The target is a bacterial response regulator, or possibly a single domain of one. The site considered here combines a helical patch carrying nonpolar side chains with a neighbouring strand and several charged residues.

Target sequence: MAAHRIMIVDDELDFGTTLAERLELRGFAAKAVGGAEEAMAALAADWRPDVVLLDLMMPGVDGLATLDLIKQRDPGIQVIILTGHGSTESGIIGMQRGLFDYLMKPVDIGELVARINEAGDR

Starting design, a helical minibinder of 79 residues: MSALERAARRLLRQVEELAARKSPPAEDEILPLYLEGFRILRAIARAPDPEERRRLSEKFMPRIEAAIERLVELEEALQ

Co-folded model of the target and the binder:
Amino acid sequence: MAAHRIMIVDDELDFGTTLAERLELRGFAAKAVGGAEEAMAALAADWRPDVVLLDLMMPGVDGLATLDLIKQRDPGIQVIILTGHGSTESGIIGMQRGLFDYLMKPVDIGELVARINEAGDR
Amino acid sequence: MSALERAARRLLRQVEELAARKSPPAEDEILPLYLEGFRILRAIARAPDPEERRRLSEKFMPRIEAAIERLVELEEALQ
């Protein structure tokens, strides 16, 4: 399957929705949700992404804990952190926990697409 | 020399230079090198030619893994 399903988990819904639209113009099936609870609800509702773009800093939710929940639910889902609020510690811990990649906002859309395709390819 | 081999050599040099400094690194100096190390390891593991994959793995993976570990040690020292 050449087209991947992408879920964007970010409490800044204007950013997430705009990014989903840009990814759809490039042939992906994309959905933006505002937080971890919505992400887990979508997984339970038979909408399974190949790749999740996950923000670390959402109110009331540890982004690394969200990574763990997603991987526990389905280890085949690949997660890329996409955040404006990164740290070396969170990058190291995330990669050790099975994160596919870690990207800082703002991100070039071409670079993001390349990482998404790489992640979805396995 | 392939682009992947050049990237591996550049990373190893950059980590060596960072570790040799007397002043502590800034946080924005460690993470990019750490992530690049993992991206190079992934690219080597996915190299389509089995002979090239074996060659690059033998030549670079232990050194890149050691560089990644060194970056973790540098980060821990900032605590």

All structures and outcomes below are computed predictions, and nothing has been measured. Residues numbered up to 79 in this text belong to the binder, and those with higher numbers to the target.

At the start, the binder's second helix lies across target T88, G91, I92, M95 and Y102 and presents arginines to F100, D101 and E118. Its third helix adds contacts with T88 and I92. Each step mutates the best design so far, called the reference, and is compared with it.

Step 1 makes E27Q and V72N. Binder E27 rests against target T88 and hydrogen-bonds with it, while V72 touches I92. The pair looks about neutral for predicted binding and is not kept. Q27 retains a bond to the T88 backbone and meets S87, while N72 has no stable partner. Binder E75 loses its contacts and L35 leaves M95, but E16 reaches I92, perhaps partly compensating.

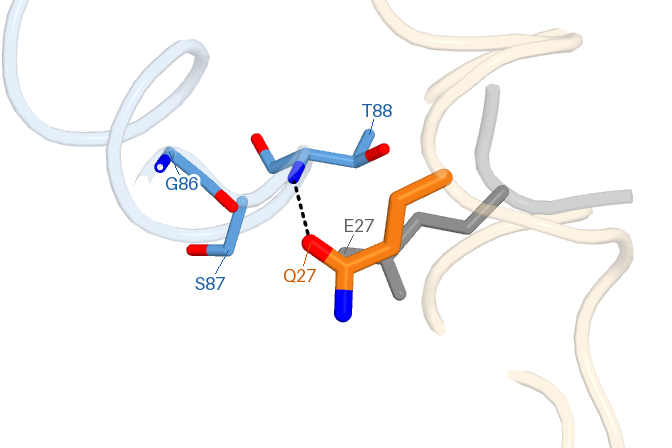
E27Q beside target G86, S87 and T88, with the old side chain gray, the new one orange and target residues blue. Here and below, any dashes link polar atoms that lie close in one sampled model; only those that persist from model to model count as bonds in the text.

Step 2 pairs E27P, at the same T88 contact, with E75F, where the glutamate lies against T88 and I92. Modelled against the target, this variant shows a large loss in affinity and cannot be placed reliably. Proline lacks a backbone NH and may disrupt bonding to T88, although the two effects are not separated.

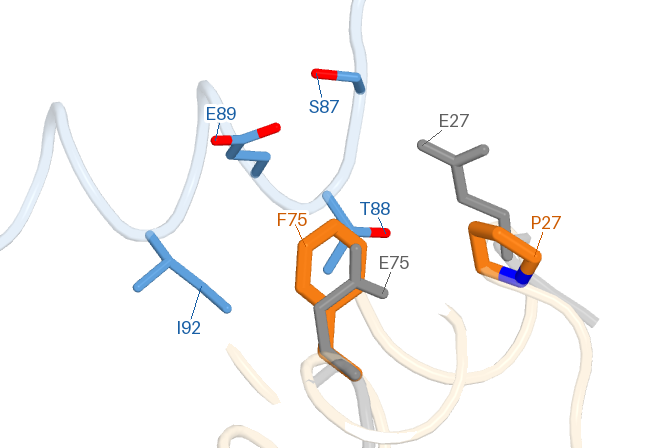
E75F and E27P overlaid on the reference pose, near target S87, T88, E89 and I92.

Step 3 combines E27Q, F38L and R42Q. E27 bonds to T88 and F38 touches M95, while R42 bonds to the F100 backbone and forms salt bridges with D101 and E118. These mutations greatly weaken predicted binding, leaving no dependable pose. Since E27Q is tolerated in step 1, the lost ring or charge is the likelier cause.

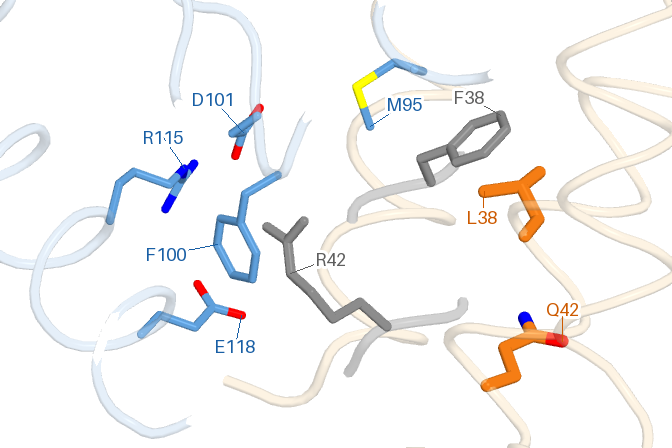
R42Q and F38L overlaid on the reference pose, near target M95, F100, D101 and E118.

Step 4 introduces E36Q and E75F. E36 has no regular target contact, and E75 touches T88 and I92. The pair appears to help binding in the model and becomes the reference. Q36 stays unengaged, whereas F75 lies against T88, E89 and I92. A ring plausibly covers this partly nonpolar patch better than a carboxylate next to acidic E89, though removing the charge of E36 may also contribute.

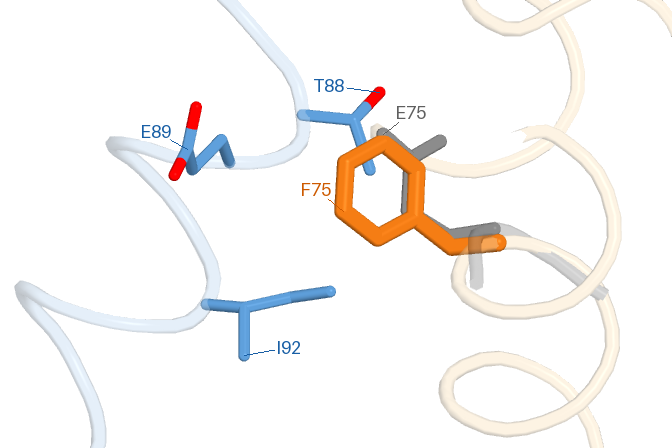
E75F with target T88, E89 and I92.

Step 5 makes D28S and I40V in the second helix, where neither original residue consistently meets the target. The variant shows essentially no change in predicted affinity, so the reference stands. Neither replacement engages the target, which probably explains the result.

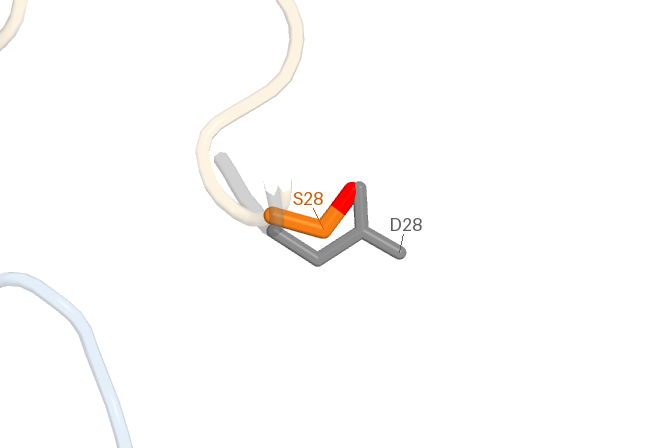
D28S, with no target residue near enough to draw.

Step 6 tests R39Y and V72T. R39 forms a salt bridge with D101, bonds to the Y102 backbone and lies against R115, while V72 touches I92. The mutations sharply weaken predicted binding, and the binder's placement becomes uncertain. Tyrosine cannot replace the salt bridge, a likelier problem than polarity at position 72, which step 1 tolerates.

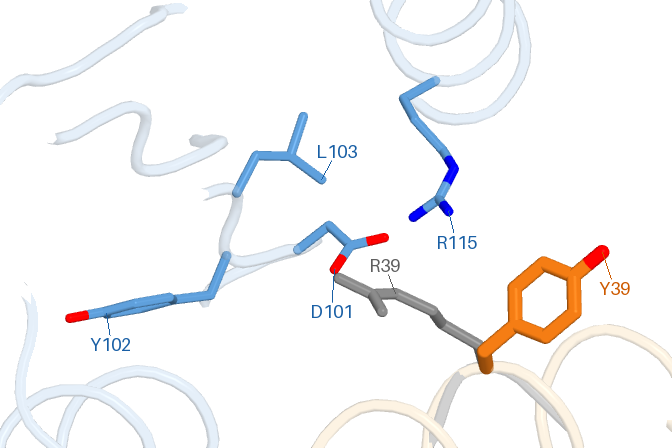
R39Y overlaid on the reference pose, near target D101, Y102, L103 and R115.

Step 7 applies E27D, F38Y and R39N to residues that contact T88, M95 and the D101 region, respectively. The set seems to hurt modelled binding badly. The pose shifts, and although D27 still bonds to T88 and Y38 still meets M95, N39 only grazes D101 and R115. A short, neutral side chain probably cannot do the arginine's work.

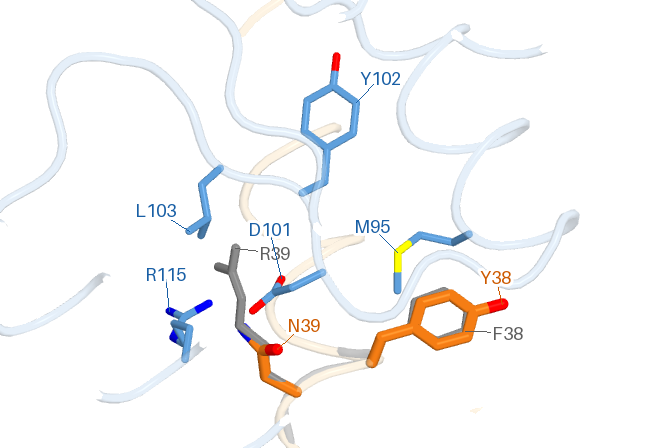
R39N and F38Y with target M95, D101, Y102 and R115.

Step 8 makes S23G in a loop and I40V and L41K in the second helix. None of the original residues has a persistent target contact. The variant shows a gain in computed affinity, and all three mutations join E36Q and E75F in the reference. The new residues also stay off the target, while binder L31 recovers its starting contact with G91. The effect may be indirect, as the contacts do little to explain it.

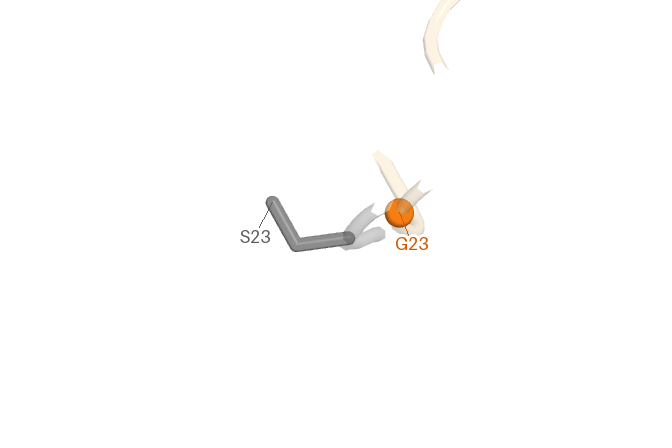
S23G, with no target residue within drawing range.

Step 9 introduces R42Y and F75Y. R42 engages F100, D101 and E118, and F75 covers T88, E89 and I92. The pair weakens predicted binding and is dropped. Y75 keeps the same neighbours, but Y42 only leans on F100, suggesting that the cost lies in the lost salt bridges and backbone bond.

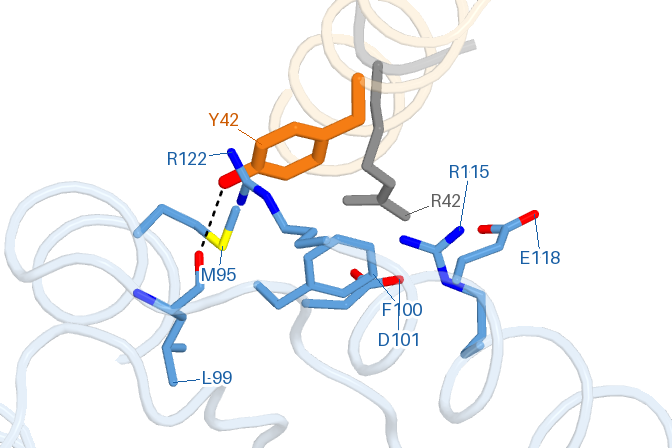
R42Y with target F100, D101, R115 and E118.

Step 10 combines L35V, F38L and R42L. L35 touches M95 and Y102, F38 touches M95, and R42 pairs with D101 and E118. The model suggests serious harm to binding and gives no trustworthy pose. Smaller side chains around M95 and the missing positive charge could both be responsible.

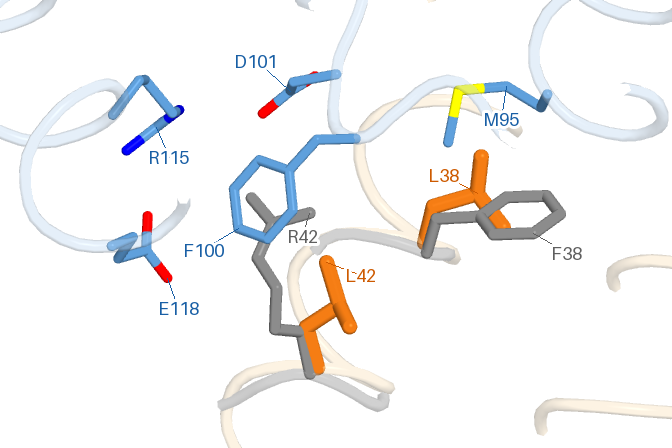
R42L and F38L overlaid on the reference pose, near target M95, F100, D101 and E118.

Step 11 makes R39Y and R42M, replacing both arginines that pair with target D101. The variant shows a large loss in predicted affinity, with no well-defined arrangement on the target. Both replacements are bulky but neutral, so size alone is unlikely to satisfy this acidic part of the site.

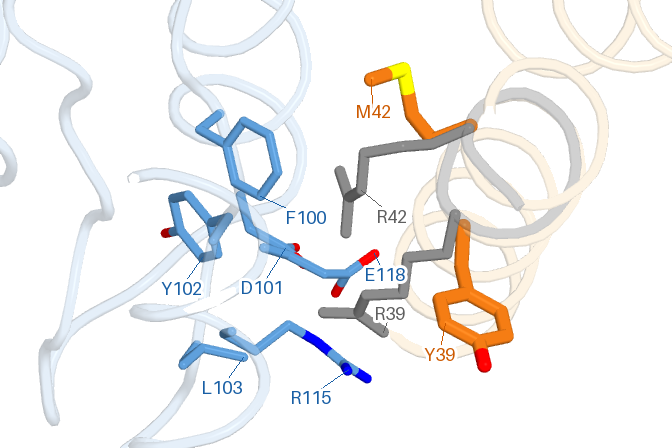
R39Y and R42M overlaid on the reference pose, near target F100, D101, Y102 and E118.

Step 12 tests I30V and F75N. Both original residues touch T88, and F75 also meets E89 and I92. The mutations weaken modelled binding. V30 still reaches T88, while N75 touches T88 and I92 and hydrogen-bonds to E89. Elsewhere, binder E27 gains a bond to the T88 backbone, but packing is lost between L31 and G91 and between R39 and D101. The added bonds apparently do not repay the reduced nonpolar cover.

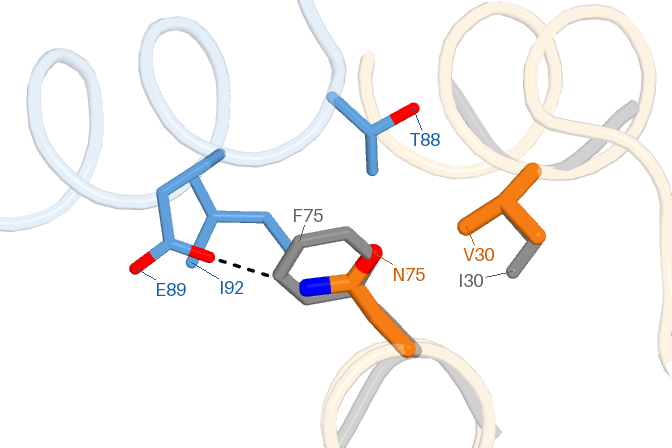
F75N and I30V with target T88, E89 and I92.

Step 13 applies L31N, R42Q and F75I. L31 sits against T88 and G91, R42 bridges to D101 and E118, and F75 spans T88, E89 and I92. The set appears very damaging to predicted binding, and no reliable complex emerges. It probably erodes packing and charge pairing together, so no single mutation can be blamed.

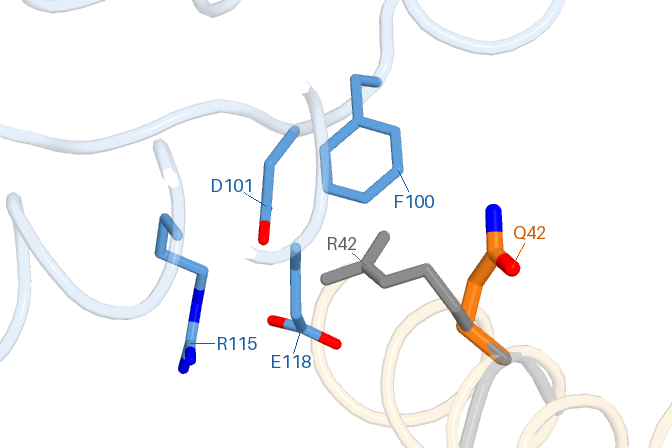
R42Q overlaid on the reference pose, near target F100, D101, R115 and E118.

Step 14 makes L35I, at the contact with M95 and Y102, and F75R, at the contact with T88, E89 and I92. For this variant the computed result is a large loss in affinity. I35 keeps its partners, and R75 forms a salt bridge with E89 but leaves I92. Binder E27 gains bonds to T88, L31 trades G91 for S87, and Y34 loses its hydrogen bond to the I92 backbone. The fit around I92 may matter more than an extra charge pair.

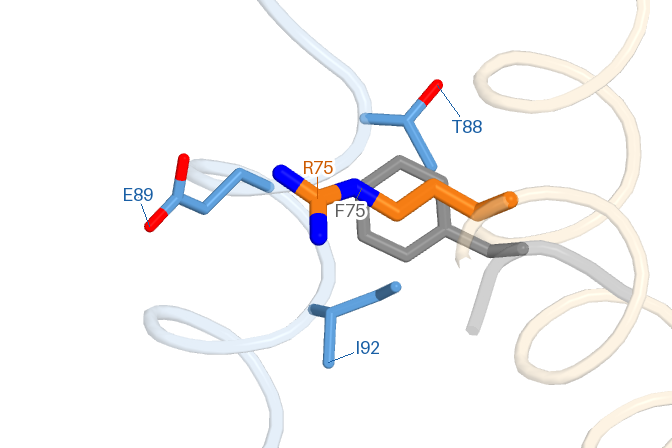
F75R with target T88, E89 and I92.

Step 15 combines L31A, F38Y and R46L. L31 touches T88 and G91, F38 touches M95, and R46 bonds to the E118 backbone. Together they strongly weaken predicted binding and leave the pose unresolved. Alanine offers little packing surface and a leucine side chain cannot hydrogen-bond, so both ends of the interface may loosen.

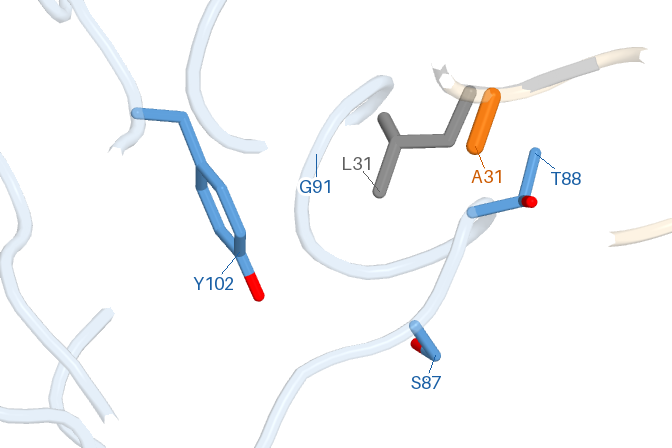
L31A with target S87, T88, G91 and Y102.

Step 16 introduces L35E and F38H. Both original residues lie against M95, and L35 also meets Y102. The pair looks highly unfavourable for binding in the model, which finds no convincing placement. Charged or polar groups are probably costly to bury against the methionine.

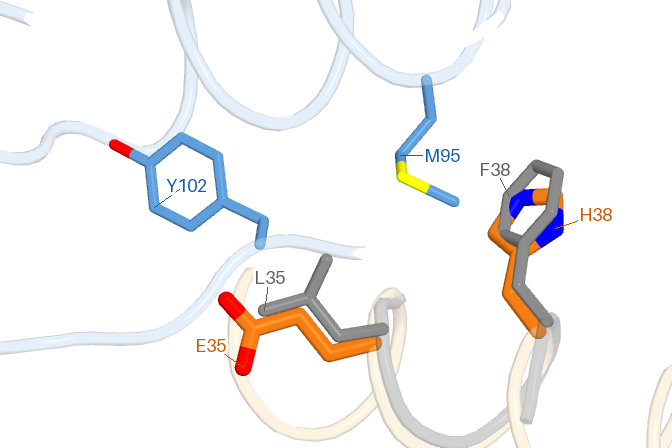
L35E and F38H overlaid on the reference pose, near target M95 and Y102.

Step 17 tests E27L and Y34F. E27 bonds to T88 through its own backbone, while Y34 touches I92 and M95 and bonds to the I92 backbone. The variant shows a large drop in expected affinity. L27 keeps its bond and rests on T88. F34 keeps the ring contacts without the hydrogen bond, and binder V72 leaves I92. The missing hydroxyl is the likeliest cause, although E27L may share in it.

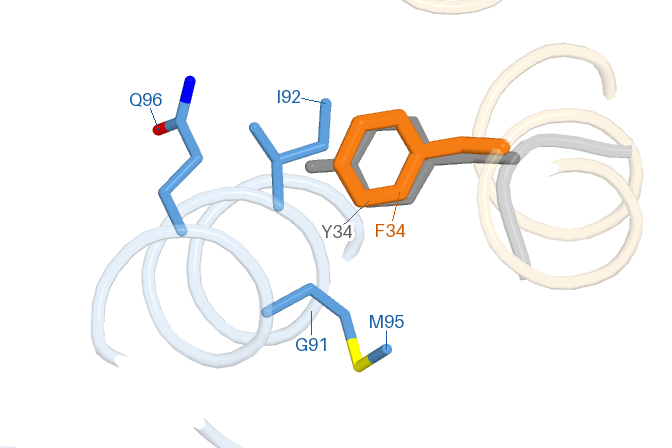
Y34F with target G91, I92, M95 and Q96.

Step 18 makes L35V and R46F. L35 contacts M95 and Y102, and R46 bonds to the E118 backbone. The mutations greatly weaken predicted binding. V35 retains only Y102, which binder L31 now also touches, and F46 lies against R122 with no bond to E118. Y34 again loses its bond to I92, so the new packing probably fails to offset these losses.

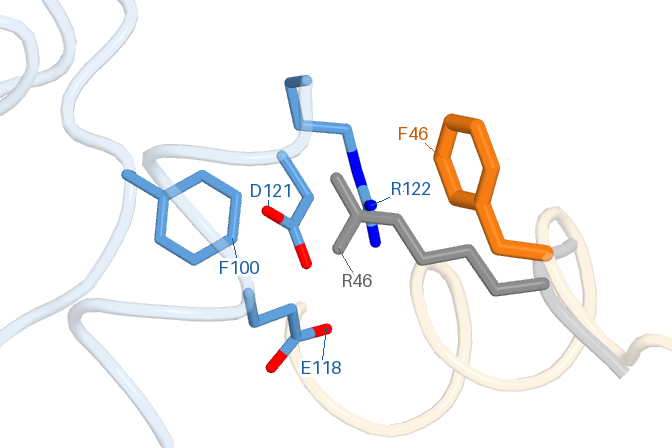
R46F with target F100, E118, D121 and R122.

Step 19 applies L31Q, R46L and V72R. L31 meets T88 and G91, R46 bonds to E118, and V72 touches I92. The set seems to hurt predicted binding severely, and the binder has no dependable position. Polar side chains at two packing positions, together with the loss of the arginine's hydrogen-bonding group, offer a plausible explanation.

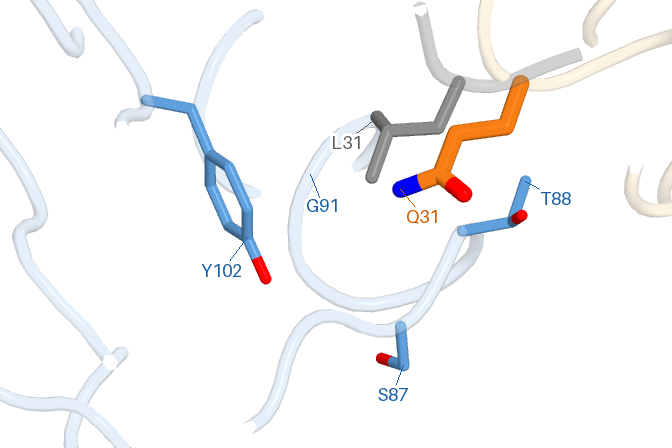
L31Q with target S87, T88, G91 and Y102.

The best design overall is the reference from step 8, which carries S23G, E36Q, I40V, L41K and E75F. It is predicted to bind far better than the starting design, and its interface is modelled with confidence.

Final sequence: MSALERAARRLLRQVEELAARKGPPAEDEILPLYLQGFRVKRAIARAPDPEERRRLSEKFMPRIEAAIERLVELFEALQ

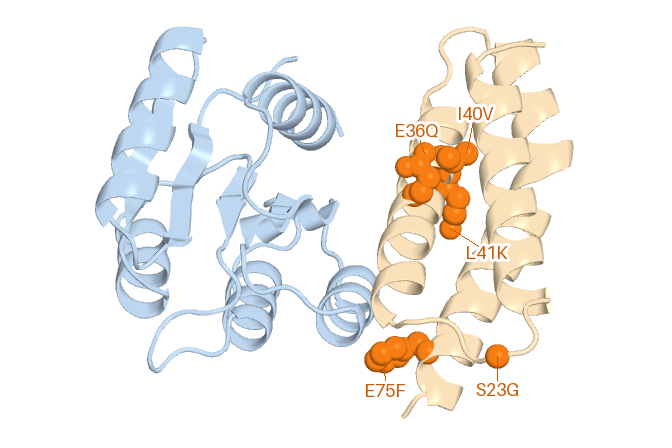
The whole final complex, with the target pale blue, the binder pale orange and side chains that differ from the start as orange spheres.

For this target, the predictions favour nonpolar cover over the helical patch combined with positive charge at the adjacent acidic residues. Binder I30 and L31 cover target T88, with L31 extending to G91, while L35 and F38 lie against M95. Position 34 appears to need a tyrosine, whose ring packs while its hydroxyl bonds to the I92 backbone. At position 75, phenylalanine over T88, E89 and I92 is the best-supported choice. Further along, the predictions favour long, positive side chains: R39 and R42 pair with D101, R42 also pairs with E118, and both, like R46, hydrogen-bond to the target backbone. This preference holds despite the nearby positive charge of target R115.

Binder positions 27 and 72 tolerate at least glutamine and asparagine, and positions outside the interface can also influence the result. The predictions argue against replacing the interface arginines, removing the Y34 hydroxyl, or making positions 31, 35 and 38 smaller or more polar. They also argue against trading the ring at position 75 for a polar contact with target E89. Because every step changes several residues, these preferences are inferences from combined mutations.